Side-chain preferences at a nanobody interface with a leucine-rich repeat protein

The surface that this nanobody covers is made of the exposed faces of several helices and their adjoining loops, where charged, polar and aliphatic side chains lie close together. It belongs to leucine-rich repeat-containing protein 45-like isoform X1, from Euteleostomi, and the sequence used may represent a single domain. All structures and binding outcomes described here are computed predictions, and none comes from an experiment.

Target sequence: MEDFRRTYLRLCKESGVEPQESMVARLQGGGAQGSSLDLSGQSLSAETCSVLARAFQRDTVFTEVLLSDCMLSEEGAKVLLSGLSGNTTVKVLDLKGNNLRSTGAEVLGKLLALNKTLRR

Starting nanobody: EVQLVESGGGQVETGGSLRLSCQASGSLDSLNSVAWFRQRPGKEREFVATIWMLNDVATYGSSVKGRFTISRDNAKSTVYLQMNSLKPEDTAVYYCYAKKGRTESWGQGTQVTVSS

The two are predicted to dock like this:
Amino acid sequence: MEDFRRTYLRLCKESGVEPQESMVARLQGGGAQGSSLDLSGQSLSAETCSVLARAFQRDTVFTEVLLSDCMLSEEGAKVLLSGLSGNTTVKVLDLKGNNLRSTGAEVLGKLLALNKTLRR
Amino acid sequence: EVQLVESGGGQVETGGSLRLSCQASGSLDSLNSVAWFRQRPGKEREFVATIWMLNDVATYGSSVKGRFTISRDNAKSTVYLQMNSLKPEDTAVYYCYAKKGRTESWGQGTQVTVSS
């Protein structure tokens, strides 16, 4: 199984997106371990959110995705949540501390109505 | 399982516009996303654009952002790629791609050629 750091870099190249160096460092430093992806406290650009959405659209090994305090923009959050709509593995999604506004909450509501795997 | 048929490719001069169409065999609302990829001569296939059916959010590859627009028409079960300000570098075979859960579907591709 390809590790998630390599997946991130490959999808960035495919999209012409410059990888965030801090993101690469986090993934090398144990941000992706077993079935848990913990990027909490990592600032995520809108471009990185788009790459992650594409990664989540493919089935991954992660059942837990922790994104607390990631400084998500409204656009970034909407894209991430859209990528989870067809995901069948993630059960726990932590988005605390990102100051999501009413638009983000609406997308989350739509996601929870459609995605029966996601519990939180 | 979803059939995808691309159309609208052709030859156009630098600075011109084209609109590609991707017609799906079923309702677009049954899909999670529809995307366009392209393969330029001698290059790996690259991401062009995605539209997410959940909320119509669109994302773009860096080389086309601001020039290309992805959209959909549910009544026609069709996703469009509006390509403006075309450059010779946009010459490629363009592929439609759809994702439904774990199922991937690819179109056969349509050639776009941008002349100087």
């Amino acid at each position: 199984m390809e590790d998630f750091r390599r997946t991130y870099l490959r999808l960035c190249k495919e999209s012409g997106v410059e990888p965030q160096e801090s993101m690469v460092a986090r993934l090398q430093g144990g941000g992706a371990q077993g079935s848990s992806l913990d990027l909490s406290g990592q600032s995520l650009s809108a471009e990185t959110c788009s790459v992650l959405a594409r990664a989540f659209q493919r089935d991954t090994v992660f059942t837990e995705v922790l994104l607390s305090d990631c400084m998500l923009s409204e656009e970034g959050a909407k894209v991430l949540l859209s990528g989870l709509s067809g995901n069948t593995t993630v059960k726990v999604l932590d988005l605390k501390g990102n100051n999501l506004r009413s638009t983000g909450a609406e997308v989350l509501g739509k996601l929870l109505a459609l995605n029966k795997t996601l519990r939180r | 399982e979803v059939q995808l048929v691309e159309s609208g490719g052709g030859q156009v001069e630098t600075g011109g516009s084209l609109r590609l169409s991707c017609q799906a065999s079923g309702s677009l609302d049954s899909l999670n996303s529809v995307a366009w990829f392209r393969q330029r001569p001698g290059k790996e296939r690259e991401f062009v654009a995605t539209i997410w059916m959940l909320n119509d959010v669109a994302t773009y590859g860096s080389s086309v952002k601001g020039r290309f627009t992805i959209s959909r028409d549910n009544a026609k079960s069709t996703v469009y790629l509006q390509m403006n300000s075309l450059k010779p570098e946009d010459t490629a075979v363009y592929y439609c791609y759809a994702k439904k859960g774990r199922t991937e579907s690819w179109g056969q591709g349509t050639q776009v050629t941008v002349s100087s």

Residues are numbered sequentially along each chain, without an antibody numbering scheme. In the starting model, Trp52 of the binder's CDR2 rests on target Ala53, Gln57, Ser82 and Gly83, while framework residues Phe37, Phe47 and Ser62 meet the target stretch from Glu14 to Gly16. CDR1 and CDR3 both reach target Gln57. Each mutant is made from, and compared with, the best design so far, called the baseline.

The first mutant, p.Asn55Phe in CDR2, is predicted to bind more tightly and becomes the baseline. Asn55 forms a hydrogen bond with target Ser82, whereas the phenyl ring lies against target Lys78, Val107 and Lys110. Binder Asn32 also gains a hydrogen bond to target Ser85. Lysines have long hydrocarbon stems, and together with the valine these probably offer a nonpolar surface that suits a ring.

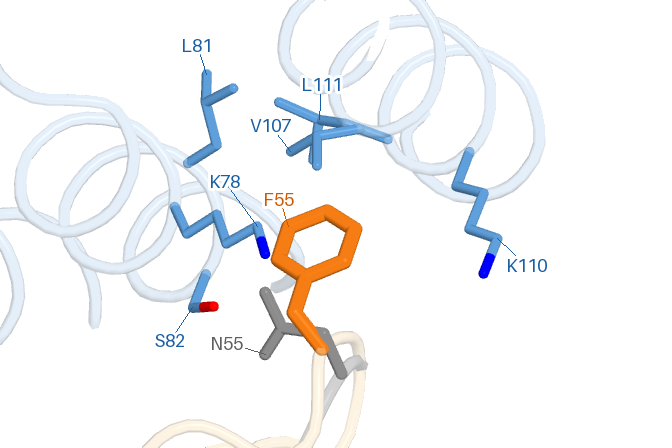
The p.Asn55Phe substitution, with the old side chain in gray, the new in orange and target residues, including Lys78, Ser82, Val107 and Lys110, in blue. Here and below, any dashes link polar atoms that lie close in one sampled model; the description keeps to bonds found in a majority of the models.

At the same position, p.Phe55Met ranks worse. Methionine still reaches target Val107 and Lys110 but loses Lys78, which suggests that a thin, flexible chain covers this patch less well than the ring.

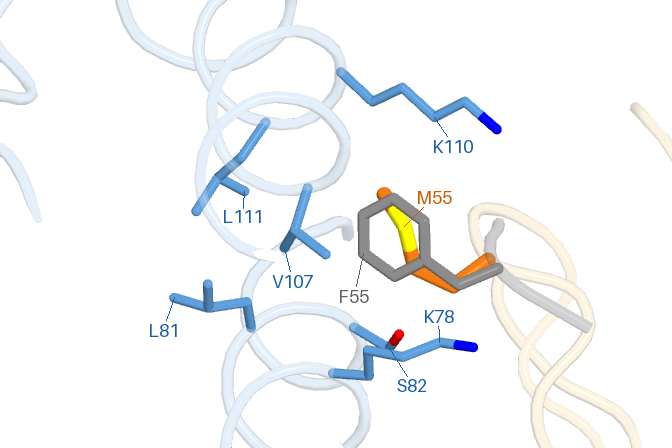
Binder p.Phe55Met beside target Lys78, Val107 and Lys110.

The CDR2 substitution p.Thr59Lys is predicted to weaken binding greatly. Lysine meets the same target residues as threonine, Ser50 and Val79, but the nanobody shifts. Binder Phe47 loses its backbone hydrogen bond with target Glu14 and its contact with Ser15, and binder Asn32 rearranges around target Ser85. The site probably cannot accommodate a long, charged side chain without disturbing the framework contacts.

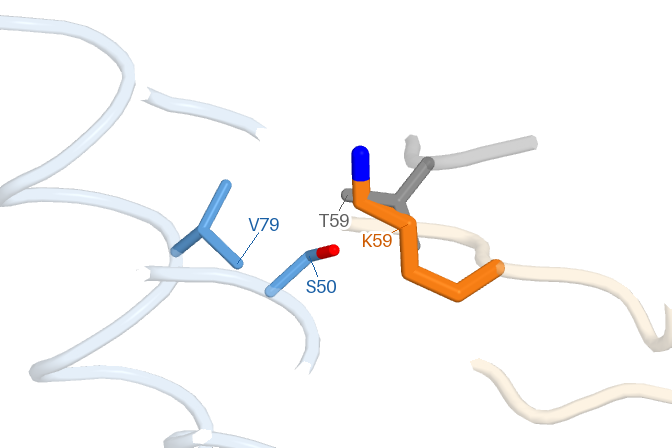
Binder p.Thr59Lys with target Ser50 and Val79.

A mutant combining p.Arg102Asn and p.Glu104Leu in CDR3 is predicted to bind more weakly. It removes the salt bridges from Arg102 to target Asp59 and from Glu104 to target Arg58. Asn102 only grazes target Thr88, Leu104 finds no lasting partner, and binder Lys99 leaves target Arg58. Lost charge pairing is a plausible cause, although the effects of the two substitutions cannot be separated here.

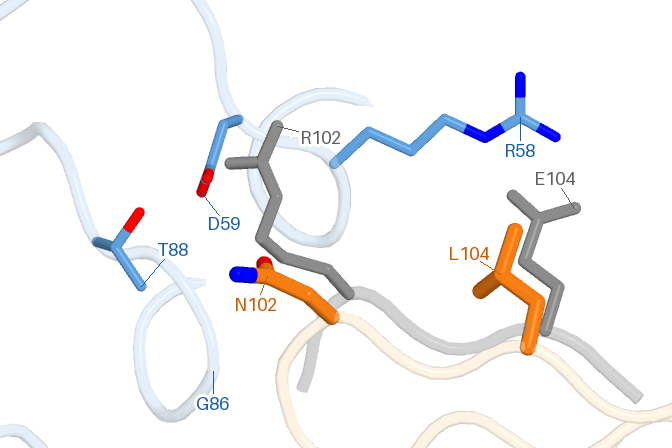
Binder p.Arg102Asn and p.Glu104Leu near target Arg58, Asp59 and Thr88.

With p.Phe55Ile and p.Val57Asn together in CDR2, the design ranks about the same, and the baseline is kept. Ile55 retains target Lys78 and Val107 but not Lys110. Position 57 exchanges contact with target Lys78 for a hydrogen bond to Ser82, and binder Leu54 loses target Leu114. The new bond may offset the reduced packing.

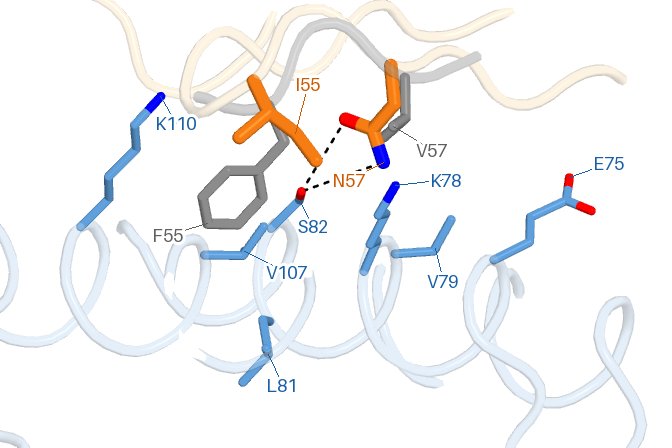
Binder p.Phe55Ile and p.Val57Asn among target Lys78, Ser82, Val107 and Lys110.

The mutant p.Phe55Arg ranks far worse. The prediction does not settle on a reliable placement, so no contacts can be assigned to the arginine. One reasonable inference is that a positive charge is poorly tolerated where the phenyl ring lies against target Lys78 and Lys110.

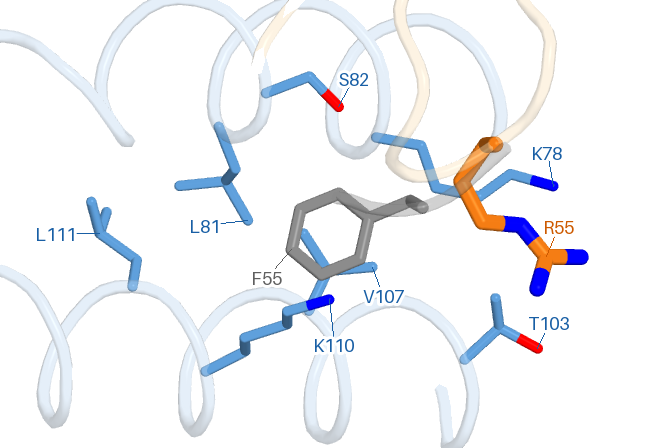
Binder p.Phe55Arg shown with target Lys78, Val107 and Lys110.

Pairing p.Leu54Val with p.Phe55Leu is predicted to weaken binding. In the baseline, Leu54 lies against target Leu111 and Leu114; valine keeps Leu114 and otherwise meets Ser82 and Ser85. Leu55 has the same partners as phenylalanine, but binder Asn32 loses its hydrogen bond to target Ser85 and binder Val57 parts from target Lys78. The smaller side chains may fill this region less completely.

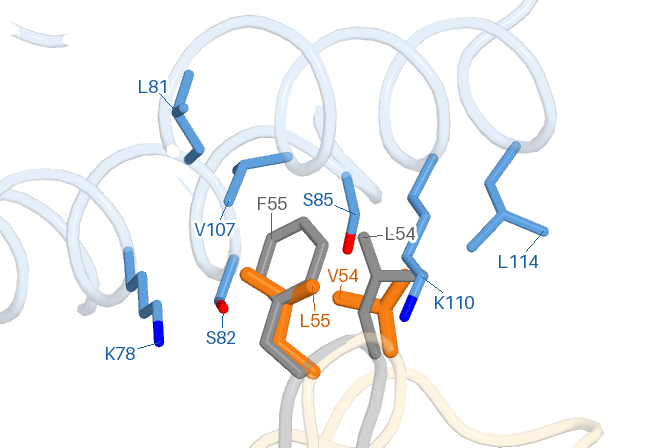
Binder p.Leu54Val and p.Phe55Leu with target Lys78, Ser82, Ser85, Val107, Lys110 and Leu114.

In CDR3, p.Arg102Lys leaves predicted binding essentially unchanged and is not carried forward. The salt bridge to target Asp59 gives way to marginal contact with Asp59 and Thr88. That bridge therefore seems to contribute little, at least while the position stays positively charged.

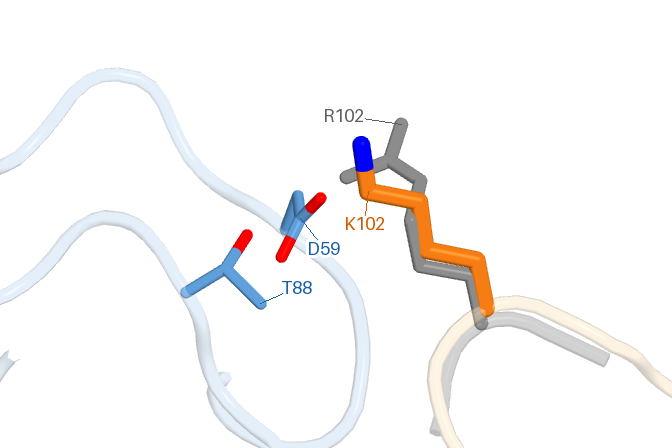
Binder p.Arg102Lys beside target Asp59 and Thr88.

The single substitution p.Leu54Phe ranks worse. The ring lies on target Ser85 and Lys110 in place of Leu111 and Leu114, and binder Asn32 again loses its bond to Ser85. A new salt bridge from framework Arg45 to target Glu14 apparently does not make up for these losses.

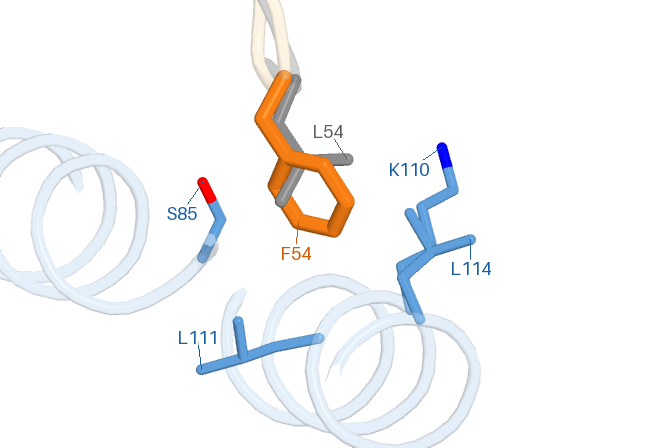
Binder p.Leu54Phe with target Ser85, Lys110, Leu111 and Leu114.

The CDR1 mutant p.Asn32Phe is predicted to bind much more weakly. Its ring rests on target Ser85 and Gly86 but cannot reproduce the asparagine's hydrogen bond to Ser85. Elsewhere, binder Phe55 loses target Lys78 and binder Lys99 loses target Arg58. A small polar side chain seems better suited to this junction of helix and loop.

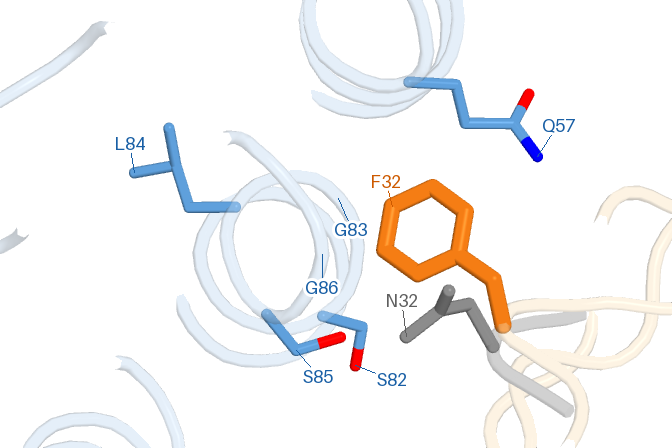
Binder p.Asn32Phe near target Gln57, Ser85 and Gly86.

Combining p.Phe55Tyr with p.Val57Ala gives a design that ranks far worse. In the baseline both positions touch target Lys78, but the mutant's placement is too uncertain for contacts to explain the result. The added hydroxyl, the smaller side chain at 57, or both could be responsible.

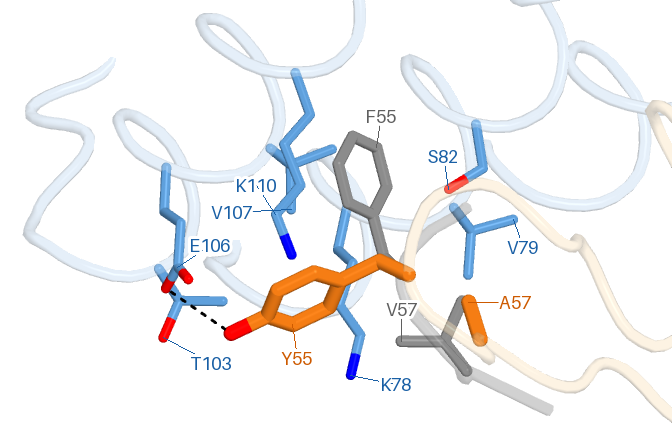
Binder p.Phe55Tyr and p.Val57Ala shown with target Lys78, Val79, Glu106, Val107 and Lys110.

On its own, p.Glu104Ile is predicted to weaken binding sharply. Glutamate forms a salt bridge with target Arg58, which isoleucine merely brushes, so the acidic group appears valuable in this baseline. The contacts do not explain why the penalty exceeds that of the earlier mutant with Leu104 and Asn102.

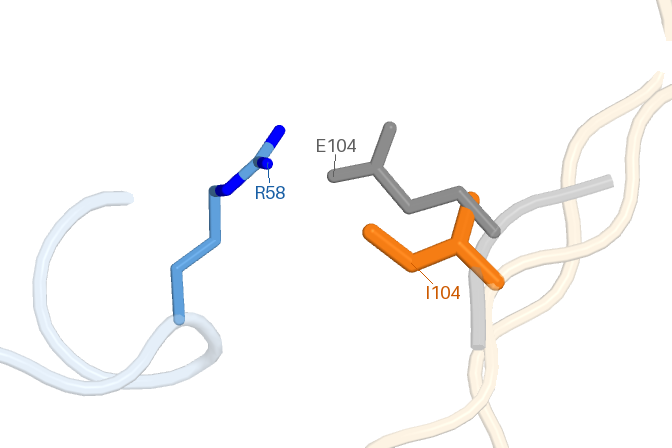
Binder p.Glu104Ile beside target Arg58.

The mutant carrying p.Leu54Trp and p.Arg102Tyr ranks better, and both substitutions enter the baseline. Trp54 gives up target Leu111 but spreads across Leu81, Ser82, Ser85, Lys110 and Leu114, and its backbone forms a hydrogen bond with Ser82. Tyr102 replaces the salt bridge with contacts along target Gln57, Arg58, Asp59, Asn87 and Thr88, and a hydrogen bond to the Thr88 backbone. Binder Phe55 gains target Glu106, while binder Lys99 loses target Arg58. Broad rings probably help by covering more of the surface, but neither substitution can be credited alone.

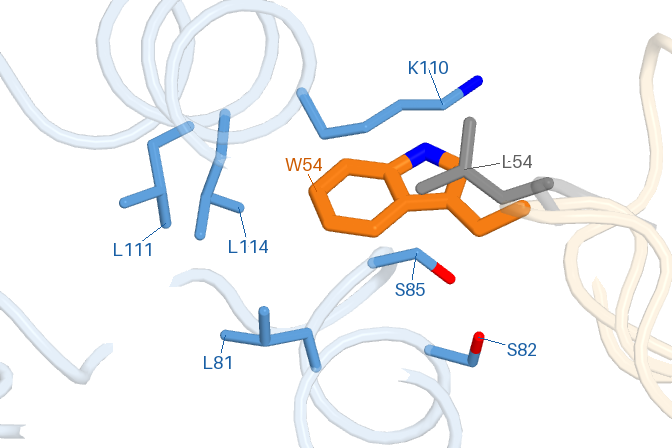
Binder p.Leu54Trp among target Leu81, Ser82, Ser85, Lys110, Leu111 and Leu114.

Against this baseline, p.Phe55Tyr with p.Tyr102Lys is predicted to bind far more weakly. Tyr55 keeps target Lys78 and Glu106 but loses Val107 and Lys110, and Lys102 retains only a faint contact with target Thr88. Gains elsewhere, including a salt bridge from binder Glu104 to target Arg58, do not compensate. Both mutants containing Tyr55 fare badly, which casts suspicion on the hydroxyl, though each carries another substitution.

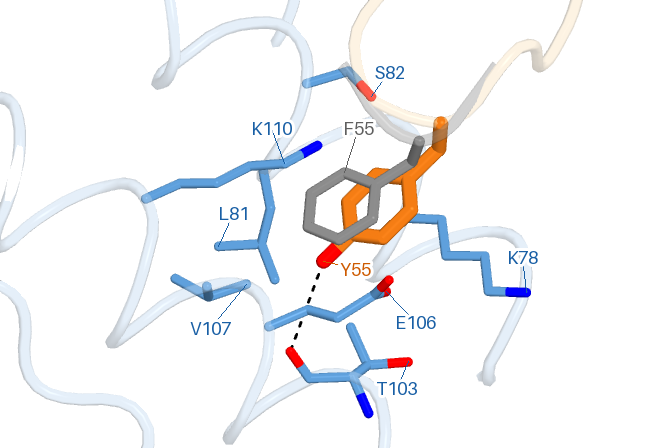
Binder p.Phe55Tyr with target Lys78, Glu106, Val107 and Lys110.

Introducing p.Trp54Leu and p.Tyr102Leu together is predicted to weaken binding. Leu54 returns to target Leu111 and Leu114 without the backbone bond to Ser82, Leu102 scarcely reaches target Asp59, and binder Phe55 loses target Glu106. This suggests that the aromatic pair supplies reach and hydrogen bonding that hydrophobicity alone does not replace.

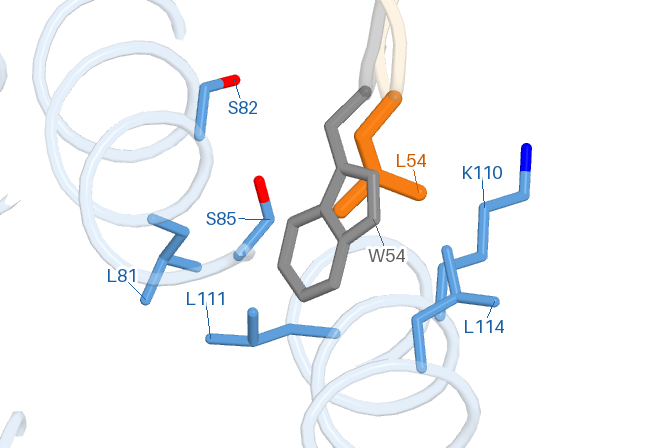
Binder p.Trp54Leu near target Leu81, Ser82, Leu111 and Leu114.

The CDR2 substitution p.Val57Leu is predicted to strengthen binding and is retained. Leucine touches the same target residues as valine, Lys78 and Val79, and its extra length may let it fit against them more closely. Binder Tyr102 also gains contact with target Thr60 and a hydrogen bond to the Asp59 backbone, so the benefit need not be entirely local.

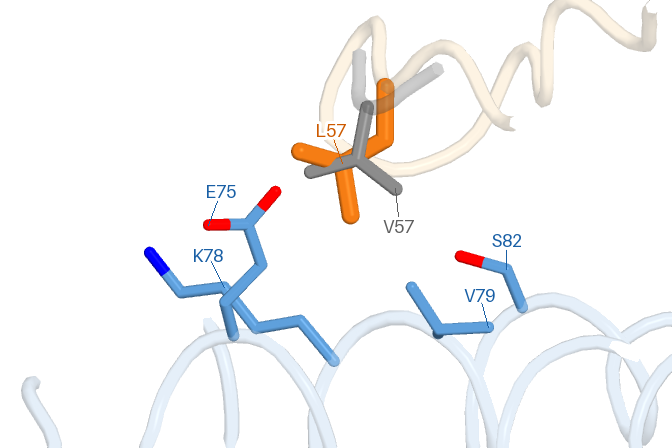
Binder p.Val57Leu beside target Glu75, Lys78, Val79 and Ser82.

The best design overall carries p.Leu54Trp, p.Asn55Phe, p.Val57Leu and p.Arg102Tyr. It ranks far better than the starting nanobody, and its interface is predicted with confidence.

Final nanobody: EVQLVESGGGQVETGGSLRLSCQASGSLDSLNSVAWFRQRPGKEREFVATIWMWFDLATYGSSVKGRFTISRDNAKSTVYLQMNSLKPEDTAVYYCYAKKGYTESWGQGTQVTVSS

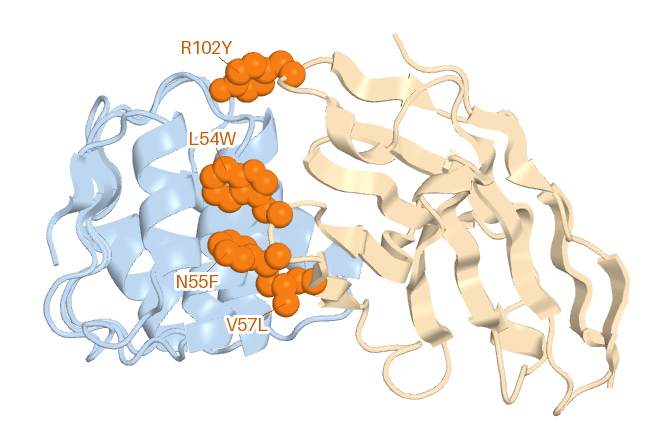
The final complex, with the target in pale blue, the binder in pale orange and the side chains that differ from the start as orange spheres.

Against this target, the predictions favor a binder whose CDR2 lays large nonpolar side chains across the helices bearing target Lys78 to Ser85 and Glu106 to Leu114. Phenylalanine at binder position 55 and leucine at 57 are each supported by a single substitution. Tryptophan at 54 is favored in combination with tyrosine at 102, which spans the target loops around Asp59 and Thr88 and bonds to their backbones. Around these, the models favor keeping the small polar binder residues Asn32 and Thr59. Glu104 is also worth keeping, although its salt bridge is not among the final contacts. Binder Ser33, Phe37, Phe47, Trp52, Ser62 and Lys99 complete the interface, but their preferences are untested.

The predictions disfavor arginine or methionine at 55, and possibly tyrosine, as well as lysine at 59, phenylalanine at 32 or 54, and an aliphatic replacement for the acid at 104. Added bulk is therefore not enough in itself. It is favored where it extends packing while preserving the hydrogen bonds from binder Asn32 to target Ser85 and from the backbone of binder Phe47 to target Glu14.